Q: The target is a DUF2935 domain-containing protein from Macrococcus, possibly just one domain of it: MNNWLDTNHSFELNPFNRLILYKIYHILEKLDPLNVEMHRLHQKIVRDGLDSQNHILLEELALEYEKIPSHVTEFVEAVIRMYVHMTKSYTALTKSEIEVLKDHPYFSFLGFNLNEETDYELYAFFYLQEMHHYEGKIDLSLFSTLSKKPLGIKAYQLMLDVYEYHKINTYLSFEVLCKILK

The starting minibinder is: SRFIIYALRALLRTVRRMAGRLSPENKRAVIEQGAELGDLLRENPHEVPFEREDLPLLGIGAEIREIVESN

The two are predicted to dock like this:
């Protein structure tokens, strides 16, 4: 069983995963010669099993994602902020109110489709994992499996359209949460 | 953990972005190393948590070659 609580601070890197990451960074060295020293550092971290330095690998993956267009990054951050606010608001609901909402397919942030919305999902992964944003406020296990069914950009935009009208409230009411999750 | 899947996707994105700027020497190196990476993945399919939607990544070496040769 995956222990997804451990993924917030370091990854488990078995020997095969180390070899694959080493090969990836070796290819990146040829693709991105202006940053060769950085890619060689990543290769050393992976090859030598410096697990306490795995956060550096996340930071360097973030540099690869810096080329993601601002409209993507702004949208992903807005969706995540909305879900953090919703999750905070869930804690103020009665038991009967949460029972109504908890099984809704949009109840929890499910990320984006890595194959169809690649830049969105890559940035969401970076934003939540690398920057330590919203640690403990968003369930990061969403990146451990494909069994979830992400909503898609259009569905998130509809949710945001409702949410933005109400975002100034400290807690979103049950009525507002129902309208967002509609 | 699906970190390797995300790293492979990030690699493909970078190949697509940079392929047109590579020297002929670096094009050949990227193709060769991509094929080696693809071979490792296909020879060890149980070592990475591939889901059905990720299975095309087993052909990453062929995809890298196609991208690089198209530029």
């Amino acid at each position: 069983m995956n222990n997804w609580l451990d993924t917030n601070h370091s990854f488990e890197l078995n020997p095969f995963n180390r070899l694959i990451l080493y090969k990836i960074y070796h290819i990146l060295e040829k693709l991105d010669p202006l940053n060769v020293e950085m890619h060689r550092l990543h290769q050393k971290i992976v090859r030598d099993g410096l697990d306490s330095q795995n956060h550096i690998l996340l930071e360097e993956l973030a540099l690869e994602y810096e080329k993601i267009p601002s409209h993507v990054t702004e949208f992903v951050e807005a969706v995540i902020r909305m879900y953090v606010h919703m999750t905070k608001s869930y804690t103020a609901l009665t038991k009967s109110e949460i029972e109504v909402l908890k099984d809704h397919p949009y109840f929890s942030f499910l990320g984006f489709n890595l194959n169809e919305e690649t830049d969105y999902e890559l940035y969401a992964f970076f934003y939540l994992q690398e920057m330590h944003h919203y640690e403990g406020k968003i369930d990061l296990s969403l990146f451990s499996t494909l069994s979830k069914k992400p909503l898609g950009i259009k569905a998130y935009q509809l949710m945001l359209d409702v949410y933005e009208y109400h975002k100034i409230n400290t807690y979103l009411s049950f009525e507002v949460l129902c309208k967002i999750l509609k | 953990s699906r970190f390797i899947i995300y790293a492979l996707r990030a690699l493909l994105r970078t190949v697509r972005r940079m392929a047109g700027r590579l020297s002929p020497e670096n094009k050949r190196a990227v193709i060769e190393q991509g094929a080696e990476l693809g071979d490792l993945l296909r020879e060890n399919p149980h070592e990475v948590p591939f889901e059905r939607e990720d299975l095309p990544l087993l052909g990453i070496g062929a995809e890298i070659r196609e991208i690089v040769e198209s530029n």

Where do they meet?

A: The binder's first two helices cover a largely hydrophobic stretch of the target from Phe16 to Leu31. The first also reaches target Glu64, Asp119, Glu121 and Phe125. All structures here are computed, and changes in binding come from a model's assessment of each interface, not from measurement. Each mutant is compared with the parent, the best design so far.

Q: Binder Ile4 rests on target Asn17, Ile20 and Leu21. How would binding shift with I4V?

A: It would probably not shift. Valine reaches the same residues, so the extra carbon seems dispensable. The parent stays.

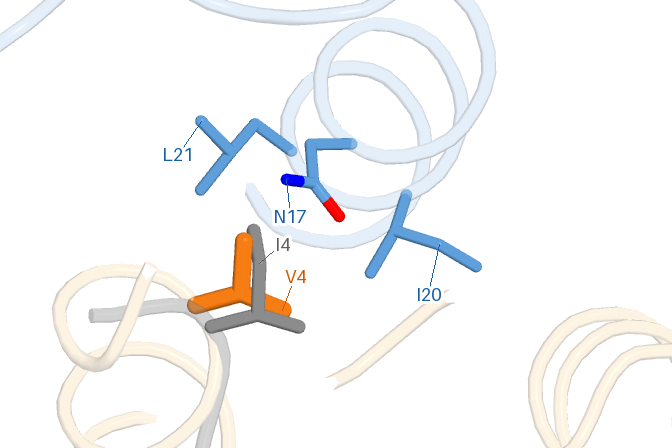
I4V beside target Asn17, Ile20 and Leu21, with the old side chain gray, the new one orange and target residues blue. In every panel, a dashed line is a polar contact in that particular model; the text counts only contacts that most of the models share.

Q: Binder Arg9 hydrogen-bonds to target Asn115, Leu11 touches target Ile24, Ile27 and Leu28, and Arg13 pairs with target Asp119. Are R9K, L11Y and R13W together a good idea?

A: Neither good nor bad: predicted binding holds steady, and they are dropped. Lysine keeps the hydrogen bond and tyrosine the packing. Tryptophan loses the salt bridge but adds target Leu122, perhaps in compensation.

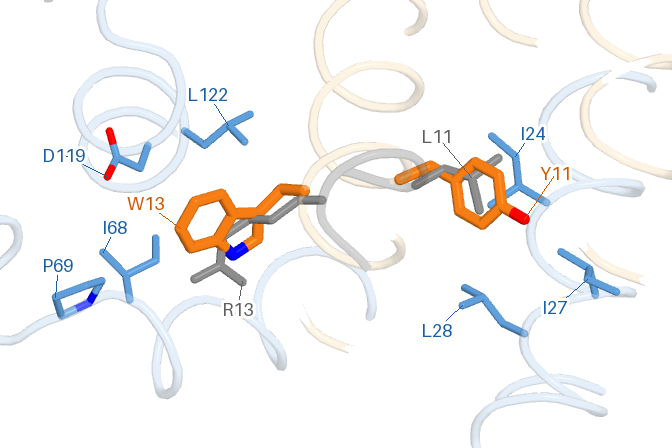
R13W and L11Y with target Ile24, Ile27, Leu28, Asp119 and Leu122.

Q: Binder Met18 lies against target Leu31, and Glu47 against target Phe16. With M18F and E47Y, would the complex be more or less stable?

A: Less stable, the model predicts, so the parent stands. Both rings keep those partners, but binder Arg13 and Arg17 lose their contacts with target Lys67. Added bulk may disturb the fit, though neither substitution can be singled out.

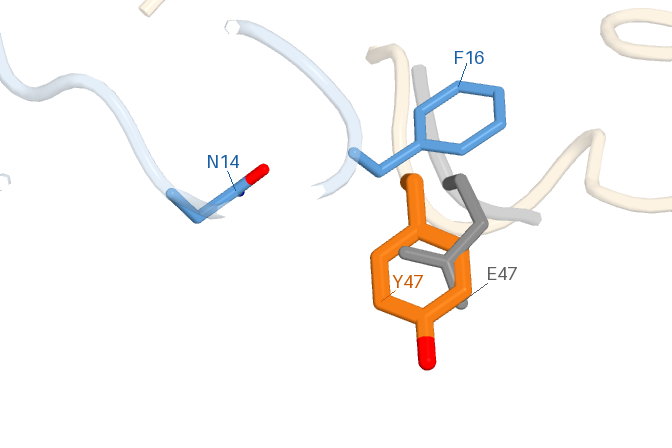
E47Y near target Asn14 and Phe16.

Q: Is binding gained or reduced with E47M alone, replacing that glutamate beside target Phe16?

A: Neither; it is predicted to be unchanged. Methionine also leans on the ring, so this loop position apparently needs no charge. Glutamate stays for now.

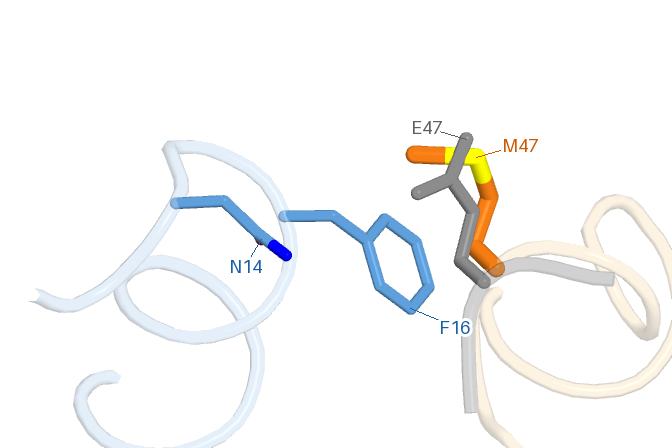
E47M near target Asn14 and Phe16.

Q: Binder Arg17 forms a salt bridge with target Glu64 and touches Lys67. What would R17Q do?

A: Binding would likely stay level, leaving the parent in place. Glutamine touches target Glu66 instead, while binder Arg13 finds other backbone partners, which may offset the lost bridge.

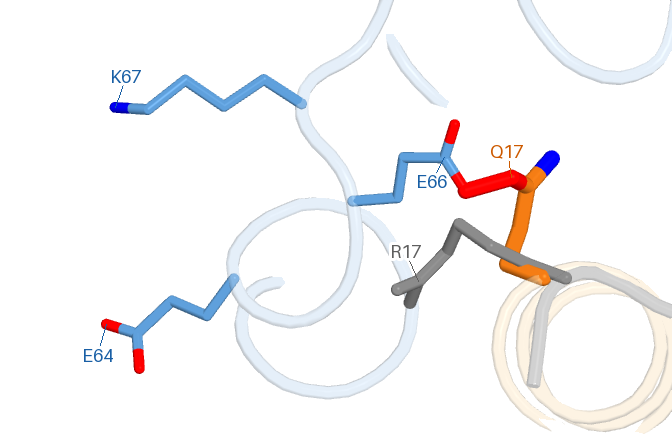
R17Q with target Glu64, Glu66 and Lys67.

Q: Binder Leu8 touches target Ile24, and Arg9 contacts target Leu114 and Asn115. L8Y with R9M: good idea or bad?

A: Neither, really, as predicted affinity holds, and the pair is set aside. Tyrosine only grazes Ile24. Methionine trades the Asn115 hydrogen bond for packing on target Glu121 and Leu122, and binder Tyr6 lets go of Glu121. Gains and losses may cancel.

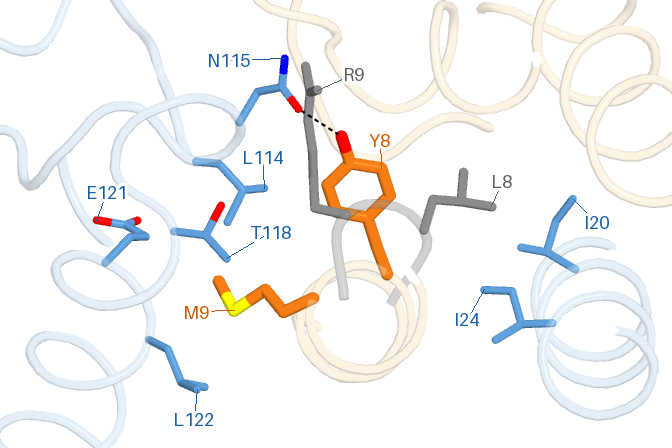
R9M and L8Y with target Ile24, Leu114, Asn115, Glu121 and Leu122.

Q: If E47Q replaced the binder's glutamate next to target Phe16, would stability change?

A: The complex should be about equally stable in the model. Glutamine keeps the contact, again suggesting that charge matters little here. It is not adopted.

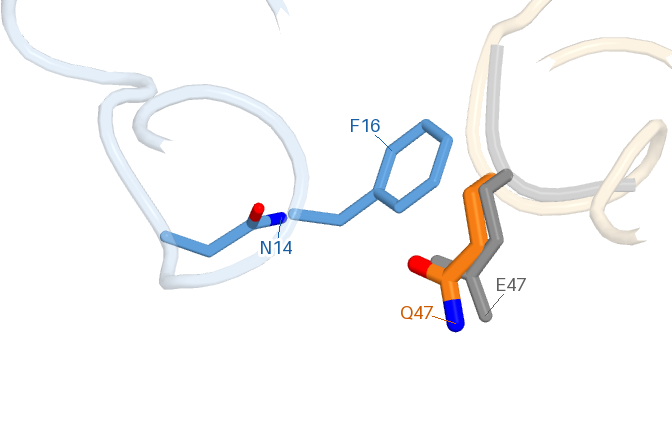
E47Q near target Asn14 and Phe16.

Q: Binder Phe3 nestles against target Phe11, Leu21 and Leu58. Does F3L gain or lose binding?

A: Neither, by prediction, so phenylalanine remains. Leucine merely brushes target Leu13, Leu58, Leu61 and Phe125. The contacts don't explain why looser packing costs nothing.

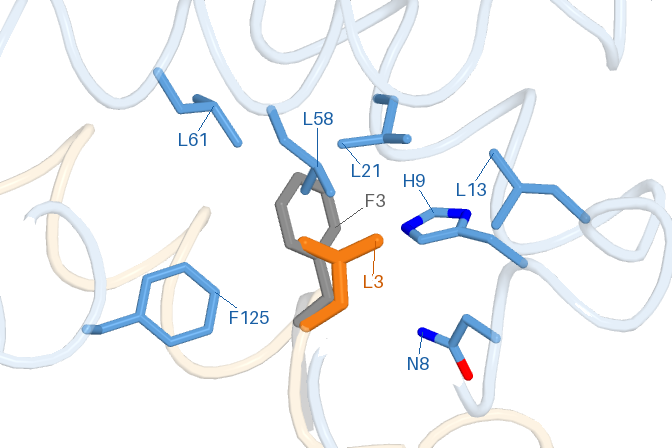
F3L among target Leu13, Leu21, Leu58, Leu61 and Phe125.

Q: Asp54 and Glu63, in the binder's third helix, have no lasting target contact. How would binding shift with D54W and E63A?

A: It would probably strengthen, and this mutant becomes the parent. Neither new residue has a steady partner, but the binder repositions: its Arg2 pairs with target Glu130, and its Tyr6 leaves target Glu121 for Leu61. Removing acidic residues may help near an acidic surface, but any effect looks indirect and belongs to the pair.

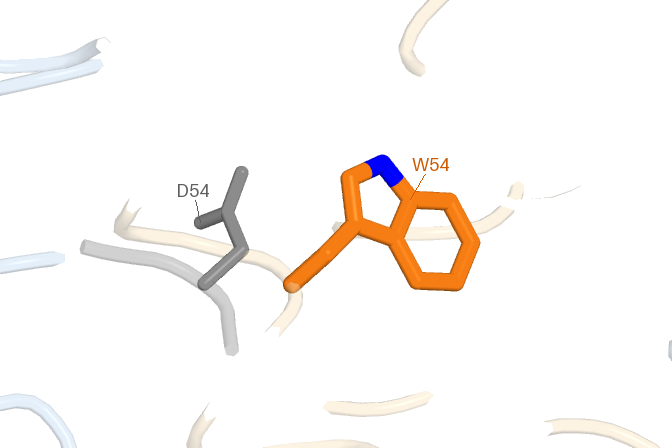
D54W, with the old binder laid onto the new pose and no target residue near enough to draw.

Q: Binder Ala7 only skims target Leu21, Ile24 and Leu61. Is A7R a good or bad idea?

A: A good idea: predicted affinity rises, and it is carried forward. Arginine lays its chain along Leu21 and Ile24 and forms a salt bridge with target Glu60. It likely fills space alanine left empty while bringing its charge to a partner.

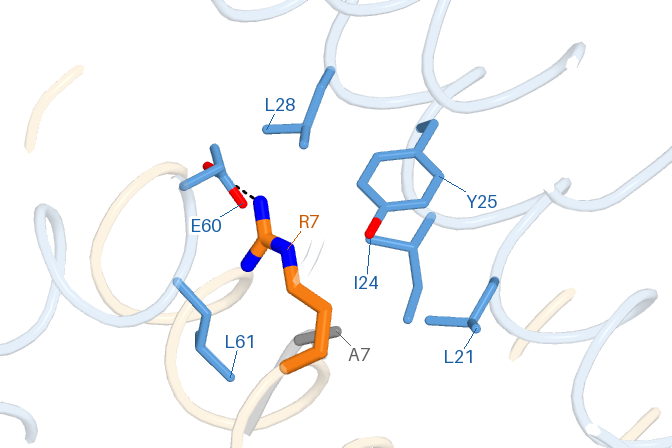
A7R with target Leu21, Ile24, Glu60 and Leu61.

Q: Binder Leu37 covers target Ile20 and Ile27, while Glu47 and Val48 touch target Phe16. Would L37V, E47K and V48A make the complex more or less stable?

A: About equally stable, as modelled, so none is kept. Valine touches target Lys23 instead, lysine stays on Phe16, and alanine loses contact. This flank seems to tolerate trimming.

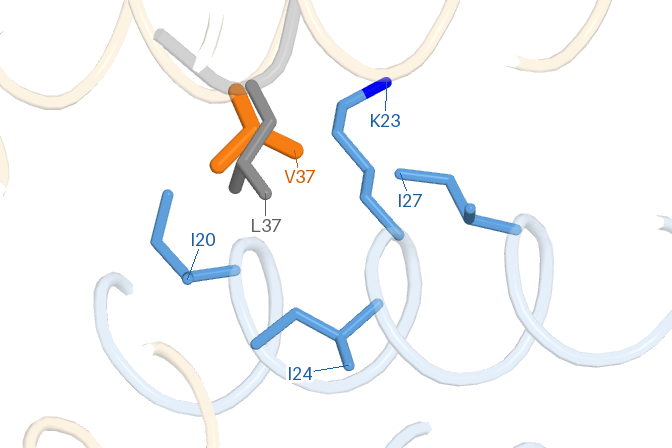
L37V with target Ile20, Lys23, Ile24 and Ile27.

Q: Binder Ile4 sits on target Asn17, Ile20 and Leu21, Glu47 on target Phe16, and Leu55 on target Leu146. Is binding gained or reduced with I4V, E47M and L55R?

A: Gained, in the prediction, and all three enter the parent. Each keeps its partners, while binder Arg2 adds a hydrogen bond to target Gln129 and binder Leu8 reaches Ile20. I4V and E47M were each neutral earlier, which hints at L55R, but that was another parent and L55R is never tested alone.

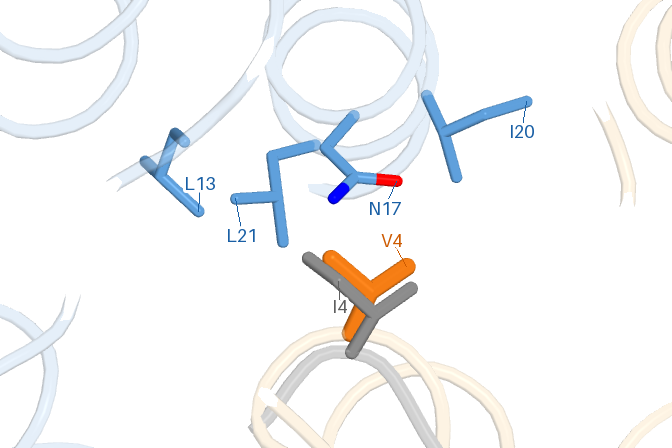
I4V with target Leu13, Asn17, Ile20 and Leu21.

Q: Binder Leu8 contacts target Ile20 and Ile24, Leu11 contacts target Ile24, Ile27 and Leu28, and Leu57 grazes target Leu114. What would L8F, L11I and L57H do?

A: Binding would likely weaken sharply, so the parent holds. Phenylalanine keeps its partners, but isoleucine misses Leu28, histidine has no steady contact, and binder Arg7 slips off Ile24. The central packing may be upset, though tyrosine was tolerated at both 8 and 11 in earlier mutants, so size alone is a poor explanation.

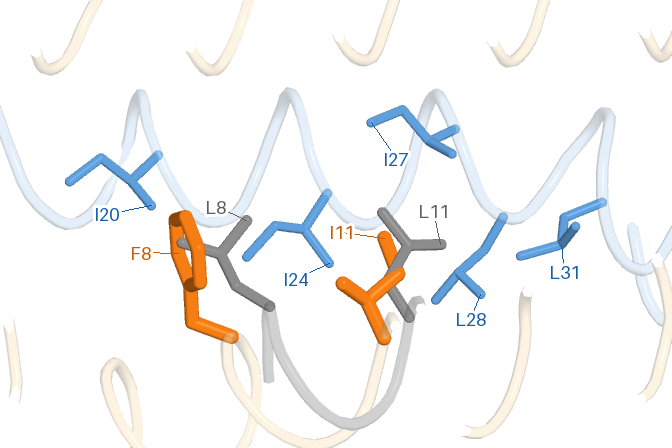
L11I and L8F with target Ile20, Ile24, Ile27 and Leu28.

Q: Binder Arg7 pairs with target Glu60 and Arg13 with target Asp119, while Ala63 hardly touches target Asn115. R7M, R13E and A63I: good idea or bad?

A: Bad idea; predicted binding drops steeply, and they are discarded. The pose moves and both salt bridges vanish. Methionine still packs on target Leu21 and Ile24, glutamate just brushes target Thr118, and isoleucine has no regular partner. Since tryptophan was tolerated at 13 in an earlier mutant, repulsion from Asp119 may matter more than losing that bridge, but the effects cannot be separated.

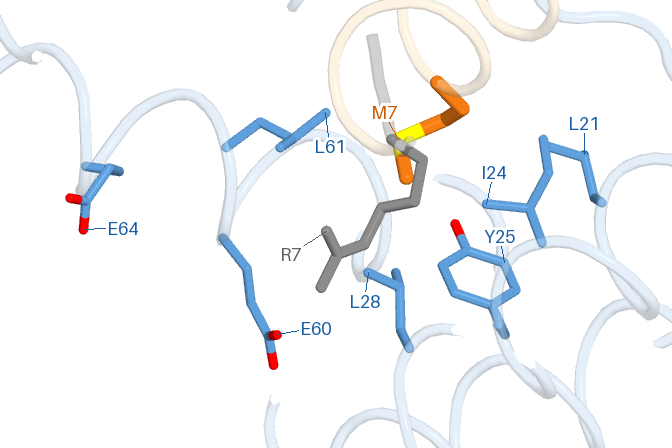
R7M with target Leu21, Ile24, Tyr25 and Glu60.

Q: Binder Arg52 hydrogen-bonds to the backbone of target Ser141. With R52K, is the complex more or less stable?

A: About the same, by prediction, and arginine stays. Lysine only skims target Ser141 and Ser144, so that bond probably contributes little.

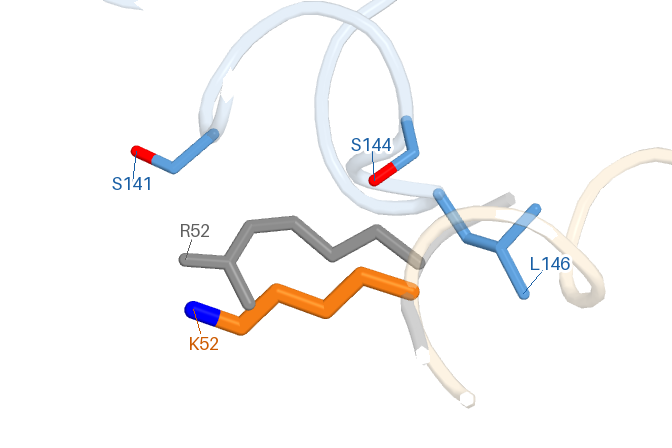
R52K near target Ser141, Ser144 and Leu146.

Q: Binder Arg7 spans target Leu21, Ile24 and Glu60, and Met47 touches target Phe16. Is binding gained or reduced with R7Y and M47H?

A: Greatly reduced, the model predicts, and the parent is retained. Histidine stays on Phe16. Tyrosine hydrogen-bonds to target Tyr25 and the Leu57 backbone but gives up Ile24 and Glu60. Position 47 has been fairly forgiving, so losing arginine is the likelier cause, though it is not isolated.

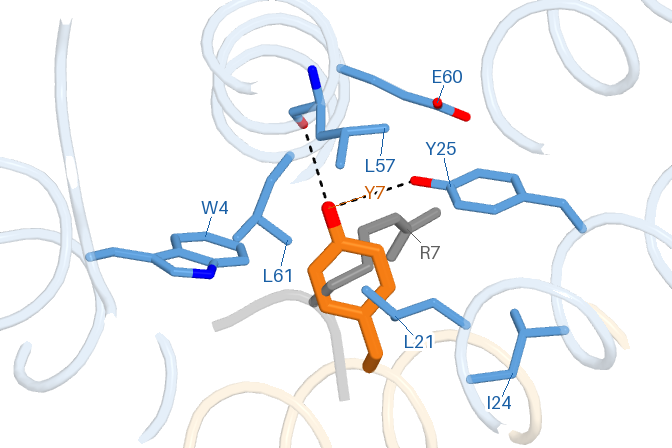
R7Y with target Leu21, Ile24, Tyr25, Leu57 and Glu60.

Q: Which design comes out best?

A: The one carrying I4V, A7R, E47M, D54W, L55R and E63A. It is predicted to bind far better than the start, with a confidently modelled interface: SRFVIYRLRALLRTVRRMAGRLSPENKRAVIEQGAELGDLLRENPHMVPFEREWRPLLGIGAAIREIVESN

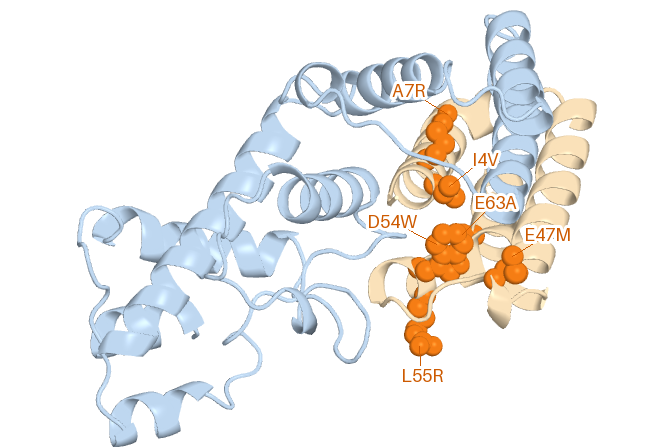
The final complex, with the target pale blue, the binder pale orange and side chains that differ from the start as orange spheres.

Q: What does this target want from a binder?

A: The predictions favor a first helix that lays hydrophobic side chains, here Phe3, Val4, Leu8 and Leu11, along target Ile20, Leu21, Ile24, Ile27 and Leu28. Arginine at binder position 7 has the clearest support, combining packing with a salt bridge to target Glu60. Binder Arg9, Arg13 and Arg17 meet target Glu121, Asp119 and Glu64, although each could be replaced in some earlier mutant. Position 47 accepts varied side chains, and a less acidic third helix is favored in the combinations tried.

The predictions argue against replacing Arg7, putting an acid at 13, changing Leu8, Leu11 and Leu57 together, or pairing aromatics at 18 and 47. Each of those warnings comes from mutants with several substitutions.